# Substitutions in a nanobody against a LuxR family regulator

The target is a LuxR family transcriptional regulator from Paracoccus.

Target sequence: MLEQLIPNFREVQDYLYSVGSTGWILGLNVDFINAEHLLNRFPESWNKIYVEHNYIFRDPIVAWASSREGALRWSEVPIDDIGGLFEAARAYGLTYGAVLAKKVNGRRSFLTVARNDRELTDAELATLNVKFSSWLDILYNFATLTPGELDVLKAQRDGMSYKEAARALGISPATVKVRLERSKTKLGAASATNAVAIAMARHYFD

Starting nanobody, numbered sequentially along the chain: DVQLQASGGGSVQAGGSLRLSCVASQNLSSSNVMGWYRQVPGSQRERVALIQDDLTSYAGSVEGRFTISRDNAKNSIYLQMNNLKPEDSAVYYCRANVNGIYWGQGTQVTVSS

The predicted pose of the binder on its target:
Amino acid sequence: MLEQLIPNFREVQDYLYSVGSTGWILGLNVDFINAEHLLNRFPESWNKIYVEHNYIFRDPIVAWASSREGALRWSEVPIDDIGGLFEAARAYGLTYGAVLAKKVNGRRSFLTVARNDRELTDAELATLNVKFSSWLDILYNFATLTPGELDVLKAQRDGMSYKEAARALGISPATVKVRLERSKTKLGAASATNAVAIAMARHYFD
Amino acid sequence: DVQLQASGGGSVQAGGSLRLSCVASQNLSSSNVMGWYRQVPGSQRERVALIQDDLTSYAGSVEGRFTISRDNAKNSIYLQMNNLKPEDSAVYYCRANVNGIYWGQGTQVTVSS
Repeated sequence: MLEQLIPNFREVQDYLYSVGSTGWILGLNVDFINAEHLLNRFPESWNKIYVEHNYIFRDPIVAWASSREGALRWSEVPIDDIGGLFEAARAYGLTYGAVLAKKVNGRRSFLTVARNDRELTDAELATLNVKFSSWLDILYNFATLTPGELDVLKAQRDGMSYKEAARALGISPATVKVRLERSKTKLGAASATNAVAIAMARHYFD
Repeated sequence: DVQLQASGGGSVQAGGSLRLSCVASQNLSSSNVMGWYRQVPGSQRERVALIQDDLTSYAGSVEGRFTISRDNAKNSIYLQMNNLKPEDSAVYYCRANVNGIYWGQGTQVTVSS
């Protein structure tokens, strides 16, 4: 799914390793406990320590990314590291890093990268932010479904035939078909079932 | 491009106070991270204080003595520096993160014993 949605995803991963040689985490369309996509490339030895010490509850990066937007070096996050997470992480090659967080069409995403050798430069952080923003625009900033298109997708979700949907919506069966095809195109879907699944995953029905 | 103008530096005796100001050339959202950094010759620029919306963060060496604030109507941030020590002597730079990173030209603070 993600590889099909972001052109040249192998190049994306190569780039992320070039600025975050220790590793990186990409979370797309995240709420508190769920993500549409979560790719964790931090060292497994660190991930184990992180879980064992419950650092999730004391992580300034997580706290910031869950409620704010921007692109910051870890040293620039405006939340104090009371739990000493950054000092602990240094032993695992996570000495320097950056965090990015952004909302596009109500969908919050984050990216963090880690390296052991130096801080990211201003140019590196700016480039990373432009690329992250571009990936999110490709994924989430597309033409808005019209109310009529959304109504037809809801009818499809509810298992209505074209005839049943037409009656419920007060339109012709031909109009139902046209709106469904437009919805599929706007969502990049291969089928009506796929269009409904995409709309559900992106919270269009909420 | 955002231009930042820092001012308010000067000479003061230890225990004294100064207030730094930084004015942005255009309206900035309170959600843009802004802050103060300082640098002594031969050293790397170090973070002093950061502000984003209601969040603030300080270097341990200045916590309790320095206060960062923002006045959105004036497109400005401030650094109130109390109980100044000789080790606070440096060039102070303001910084904004607005679709890129922008620095002010700096203002000198000198604290004599």

All structures and binding effects here are computed predictions, untested by experiment.

## Variant 1

Problem: Would the nanobody with G to N at position 100 and I to T at position 101 bind less well than the starting design?

Solution: No, it is predicted to bind far better and becomes the incumbent, the best design so far. In the binder's CDR3 loop, I101 only rests against target D122, whereas T101 hydrogen-bonds to it, including through the backbone. A hydroxyl plausibly suits this carboxylate better than a hydrocarbon does. N100 adds a faint touch on D122, so the credit cannot be separated.

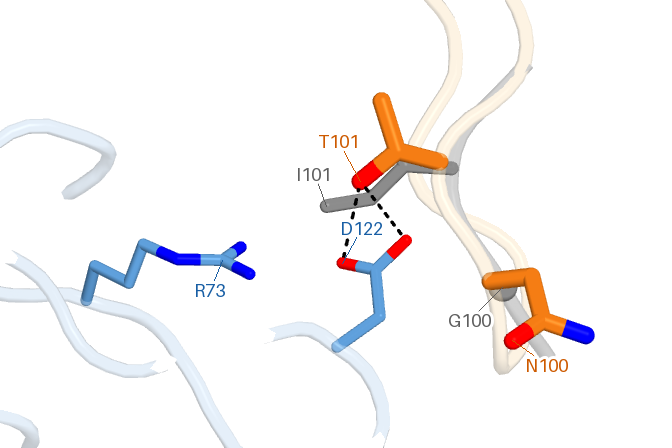
I to T at 101 and G to N at 100 near target R73 and D122, with the old binder laid onto the new pose (old side chains gray, new orange, target blue). In every panel, a dashed line is a polar contact in that particular model; some don't hold up in repeat predictions, and the text doesn't count them.

## Variant 2

Problem: Does L to Q at position 55, with T to Y at 56 and T to N at 101, tighten or loosen binding?

Solution: Predicted binding is far looser, and no reliable pose emerges. The incumbent's L55, in CDR2, nestles against target R68, P78 and I79, while its T56 only grazes P78. Polar glutamine may suit that greasy patch poorly, though the other substitutions could also contribute.

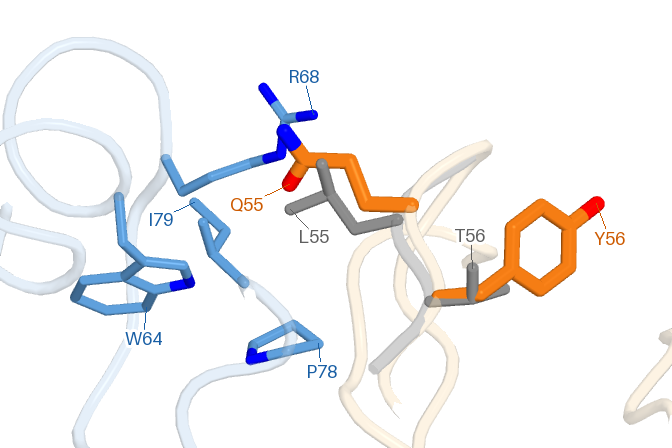
L to Q at 55 and T to Y at 56, with target W64, R68, P78 and I79.

## Variant 3

Problem: Would D to N at position 53, L to R at 55 and N to T at 100 disrupt binding?

Solution: Yes, severely, according to the prediction, which finds no convincing placement. Binder D53 and N100 make only marginal contacts, so suspicion falls on position 55, where arginine would bring positive charge beside target R68.

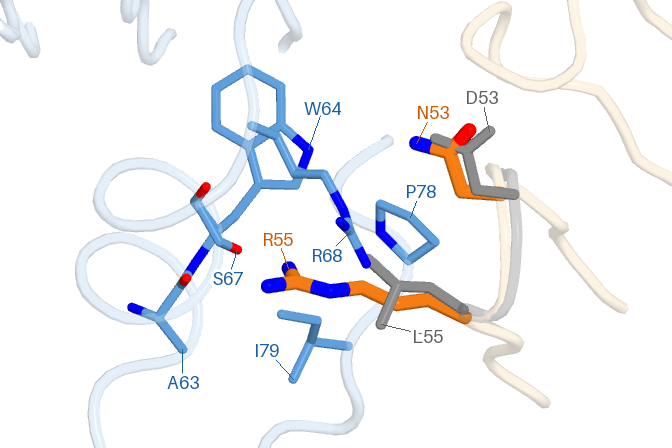
L to R at 55 and D to N at 53, laid onto the earlier pose near target W64, R68, P78 and I79.

## Variant 4

Problem: For L to F at position 50 with N to R at 97, which way does binding move?

Solution: Upward: predicted binding improves, making this the incumbent. Binder N97 hydrogen-bonds to target E76; R97 instead packs against it, forms a salt bridge and reaches the backbone of target A71. These gains apparently outweigh the nearby positive charge of target R73. Binder F50 keeps leucine's contacts with target E76 and P78, and framework R47 gains a hydrogen bond to the target's V77 backbone.

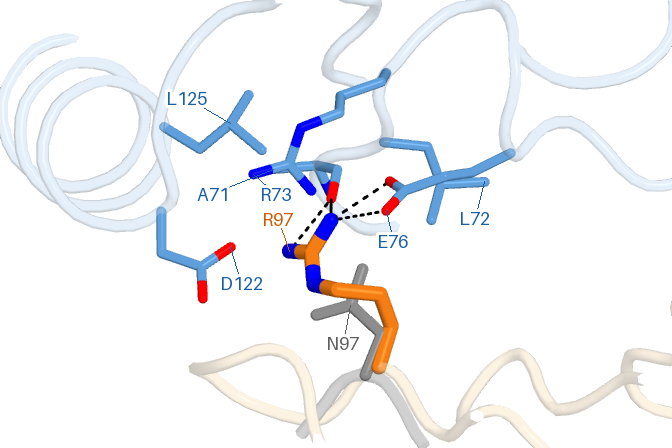
N to R at 97, with target A71, R73, E76 and D122.

## Variant 5

Problem: Would the variant with S to L at position 57 and N to K at 100 bind less well than the incumbent?

Solution: Yes, it is expected to bind far less well. Binder S57 hydrogen-bonds to target D80, which leucine can only lean on, and neighboring binder Y58 loses its backbone bond to D80 too. That loss of polar pairing may explain the drop, which comes despite binder K100 settling against target D122.

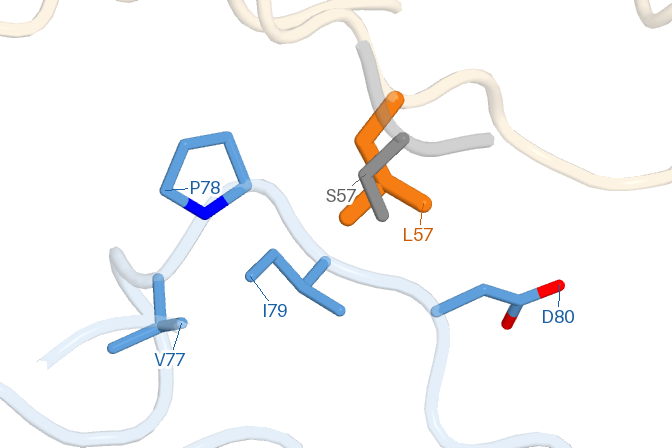
S to L at 57, with target V77, P78, I79 and D80.

## Variant 6

Problem: With Q to E at position 52 and L to N at 55, is binding tighter or looser?

Solution: Far looser in the prediction, with no dependable pose. The incumbent's Q52 hydrogen-bonds to target W64 and lies against P78. Glutamate adds a charge there while asparagine removes the hydrophobic side chain at 55, and either might be responsible.

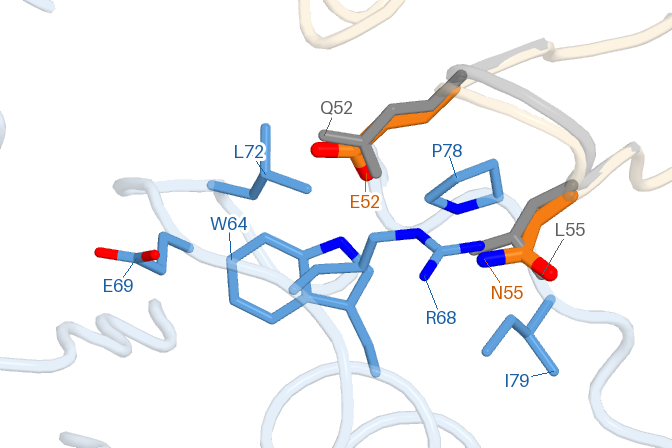
Q to E at 52 and L to N at 55, laid onto the earlier pose near target W64, R68, P78 and I79.

## Variant 7

Problem: Would R to V at position 97 and T to I at 101 disrupt binding?

Solution: Yes, modeled binding suffers greatly. Binder V97 only brushes target A71, giving up the salt bridge to E76. Binder I101 trades hydrogen bonding with target D122 for packing on D122 and L125. New contacts elsewhere, including a salt bridge from binder R95 to D122, do not appear to compensate.

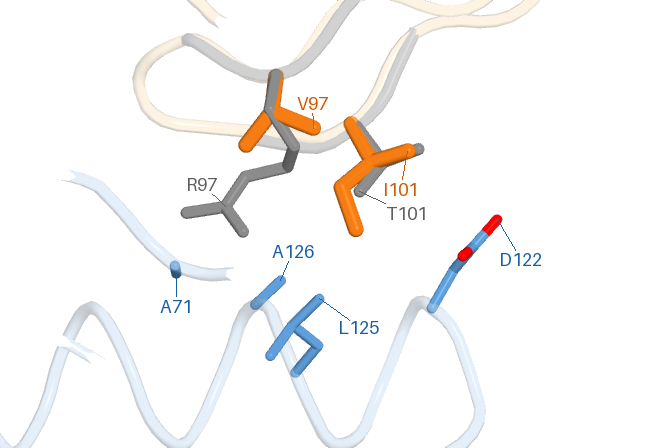
R to V at 97 and T to I at 101 near target A71, D122 and L125, with the old binder laid onto the new pose.

## Variant 8

Problem: What direction does binding take with F to Y at position 50, Q to I at 52 and S to M at 57?

Solution: Sharply downward in the prediction, and the pose becomes uncertain. Isoleucine and methionine cannot reproduce the side-chain hydrogen bonds from binder Q52 to target W64 and from binder S57 to target D80. That is a likely cost; the effect of tyrosine's added hydroxyl is unresolved.

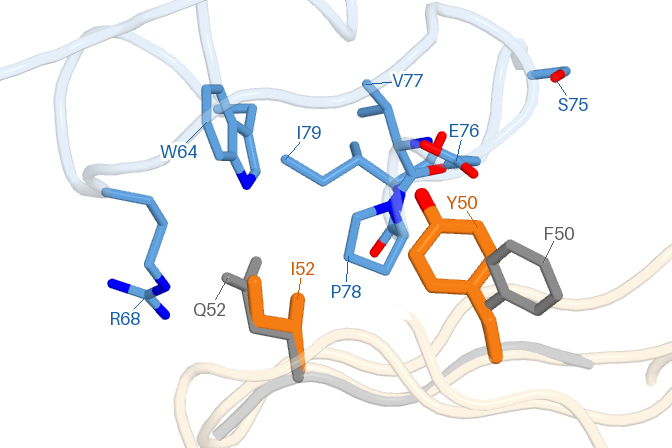
Q to I at 52 and F to Y at 50, laid onto the earlier pose near target W64, E76 and P78.

## Variant 9

Problem: Would the variant with L to R at position 55 and R to N at 97 bind less well?

Solution: Yes, far less well by prediction, with no credible pose. Asparagine at 97 is compatible with a pose in earlier designs, although it cannot form a salt bridge with target E76. Arginine at 55, beside target R68, is therefore the stronger suspect.

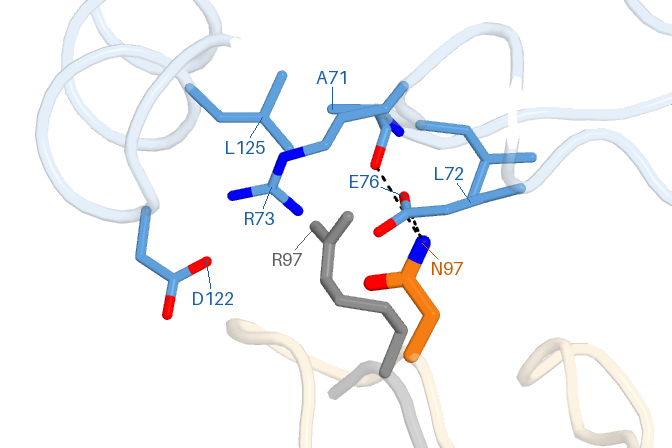
R to N at 97, with target A71, R73, E76 and D122.

## Variant 10

Problem: Do F to G at position 50, D to I at 54 and N to D at 100 tighten or loosen binding?

Solution: Neither; predicted binding is about the same, and the incumbent stays. Binder G50 retains only a trace of contact with target P78, I54 forfeits the salt bridge to target R68, and D100 places negative charge near target D122. The contacts do not explain this tolerance, but it suggests these positions are secondary.

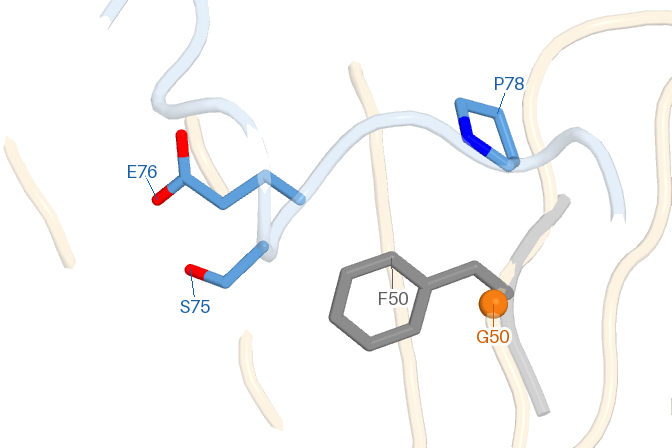
F to G at 50, with target S75, E76 and P78.

## Variant 11

Problem: Would R to N at position 97 and N to G at 100 disrupt binding?

Solution: Yes, the computed loss is large. Binder N97 rests on target L72, without arginine's links to A71 and E76, and binder T101 loses its backbone bond to target D122. Since N100 has little contact to give up, the missing arginine probably matters more, though glycine could loosen the loop.

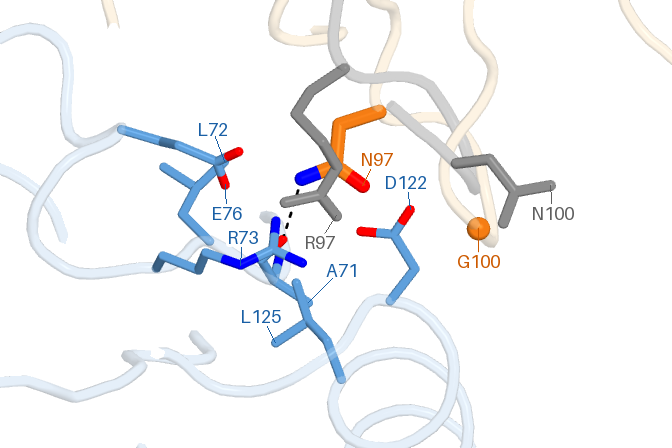
R to N at 97 and N to G at 100, with target A71, L72, E76 and D122.

## Variant 12

Problem: Which way does binding shift with L to Y at position 55 and T to I at 101?

Solution: Steeply downward, the prediction says, leaving no trustworthy pose. Tyrosine may be too bulky for leucine's place against target R68, P78 and I79, and isoleucine lacks the hydroxyl that threonine offers target D122.

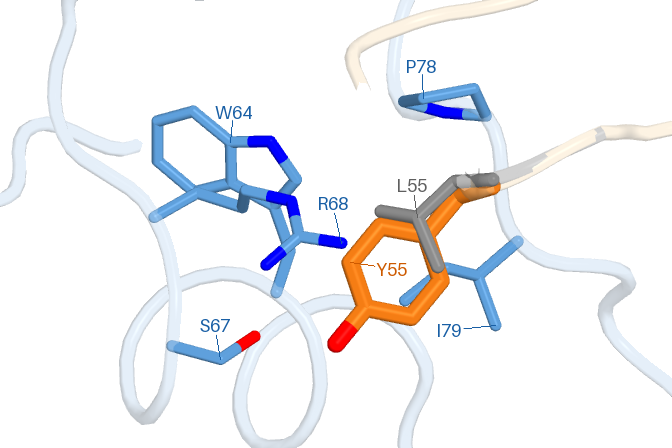
L to Y at 55, laid onto the earlier pose near target S67, R68, P78 and I79.

## Variant 13

Problem: Would the variant with F to Y at position 50, L to I at 55 and R to K at 95 bind less well?

Solution: Yes, predicted binding is far weaker, although the substitutions are conservative. Binder Y50 and I55 keep their predecessors' partners, and K95, in CDR3, keeps the salt bridge to target E76 but not the packing. Binder R47 loses its bonds to the target backbone at S75 and V77, and S57 leaves target I79. A subtle misfit is possible, but no single cause stands out.

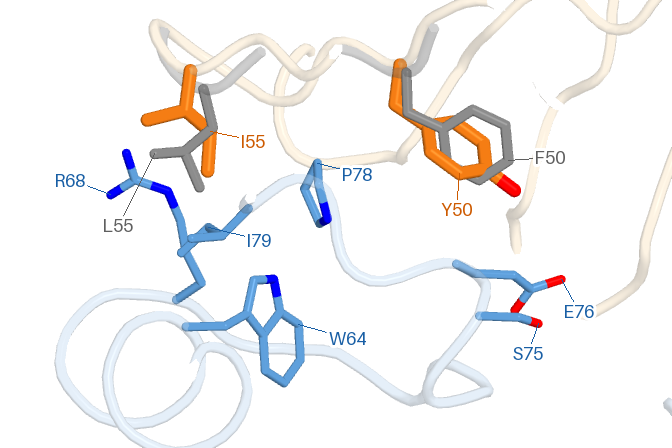
L to I at 55 and F to Y at 50, with target R68, E76, P78 and I79.

## Variant 14

Problem: With F to L at position 50, Y to H at 58 and R to K at 95, is binding tighter or looser?

Solution: Tighter by prediction, and this variant becomes the incumbent. Binder L50 still packs against target E76 and P78, H58 keeps the backbone bond to target D80, and K95 still pairs with E76. Nothing new forms and binder R47 releases target V77, so the contacts leave the gain unexplained. Lysine at 95 is thus unlikely to account alone for variant 13.

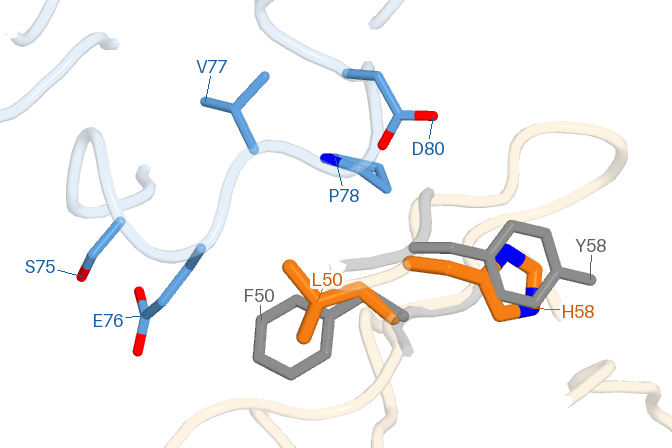
F to L at 50 and Y to H at 58, with target E76, P78 and D80.

## Variant 15

Problem: In this new incumbent, would L to Y at position 55 and T to I at 101 disrupt binding?

Solution: Yes, predicted binding falls greatly. This time binder Y55 finds room, retaining leucine's partners and hydrogen-bonding to target S67, so bulk alone seems an incomplete explanation for variant 12. Binder I101 loses the hydrogen bonding to target D122, while R97 gains a salt bridge there but leaves target A71. The damage may lie in CDR3.

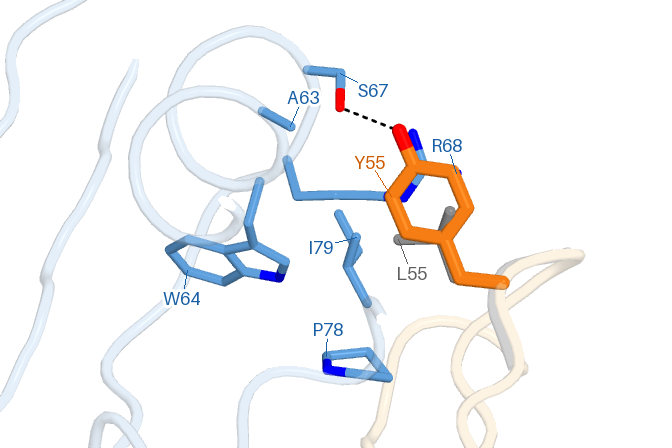
L to Y at 55, with target S67, R68, P78 and I79.

## Variant 16

Problem: For L to V at position 50, D to Q at 54 and L to V at 55, which way does binding go?

Solution: Far downward in the model. Binder V50 loses target E76, Q54 loses the salt bridge to R68, and V55 scarcely reaches R68 and P78 while missing I79. Variant 10 tolerates larger changes at 50 and 54, which points to valine being too short at 55.

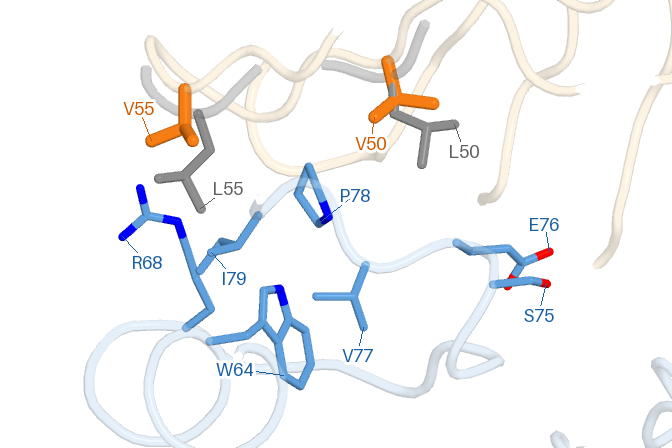
L to V at both 55 and 50, with target R68, E76, P78 and I79.

## Variant 17

Problem: Would the variant with L to I at position 50 and S to D at 57 bind less well?

Solution: Yes, it is predicted to bind less well. Binder I50 keeps leucine's contacts and adds target V77. Binder D57, however, replaces a hydrogen bond to target D80 with a like charge, and H58 loses its backbone bond there. Repulsion is a plausible cause.

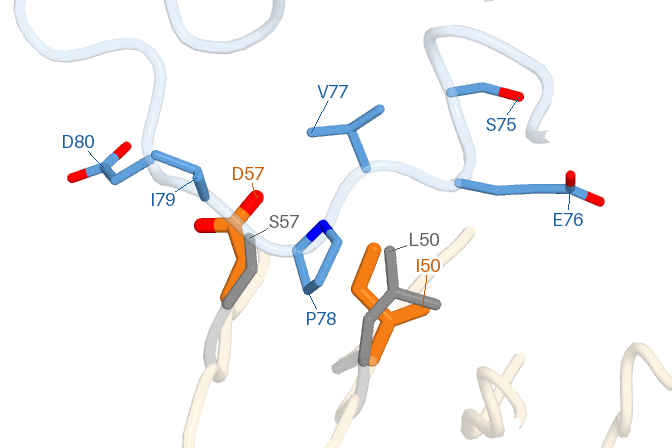
S to D at 57 and L to I at 50, with target E76, V77, P78 and D80.

## What this target favors

Variant 14 is the best design, with a confidently modeled interface and far better predicted binding than the start. It carries Y to H at 58, R to K at 95, N to R at 97, G to N at 100 and I to T at 101.

Final sequence: DVQLQASGGGSVQAGGSLRLSCVASQNLSSSNVMGWYRQVPGSQRERVALIQDDLTSHAGSVEGRFTISRDNAKNSIYLQMNNLKPEDSAVYYCKARVNNTYWGQGTQVTVSS

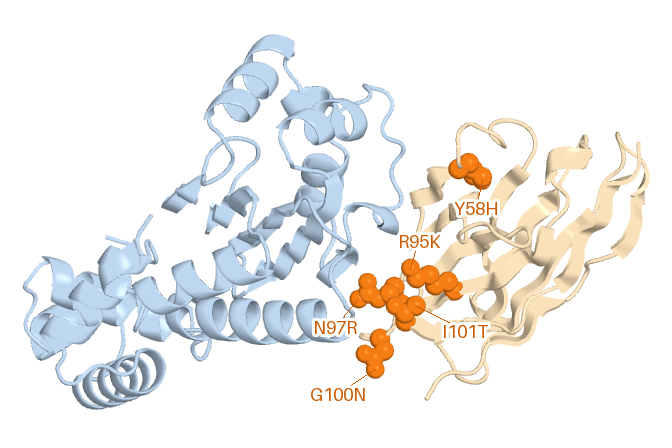
The final complex, target pale blue and binder pale orange, with side chains that differ from the start as orange spheres.

Because substitutions come in groups, the individual preferences are inferences. In the binder's CDR2, the predictions favor leucine at 55 against target R68, P78 and I79, flanked by neutral hydrogen-bonding residues: glutamine at 52 for target W64 and serine at 57 for target D80. In CDR3, they favor positive charge toward target E76, from arginine at 97 and lysine or arginine at 95, and threonine at 101 for target D122. Binder positions 50, 54 and 100 appear more forgiving.

The predictions argue against replacing binder L55, even conservatively, shortening and neutralizing position 97, placing hydrophobic side chains at 52, 57 or 101, or setting an acid at 57 beside target D80.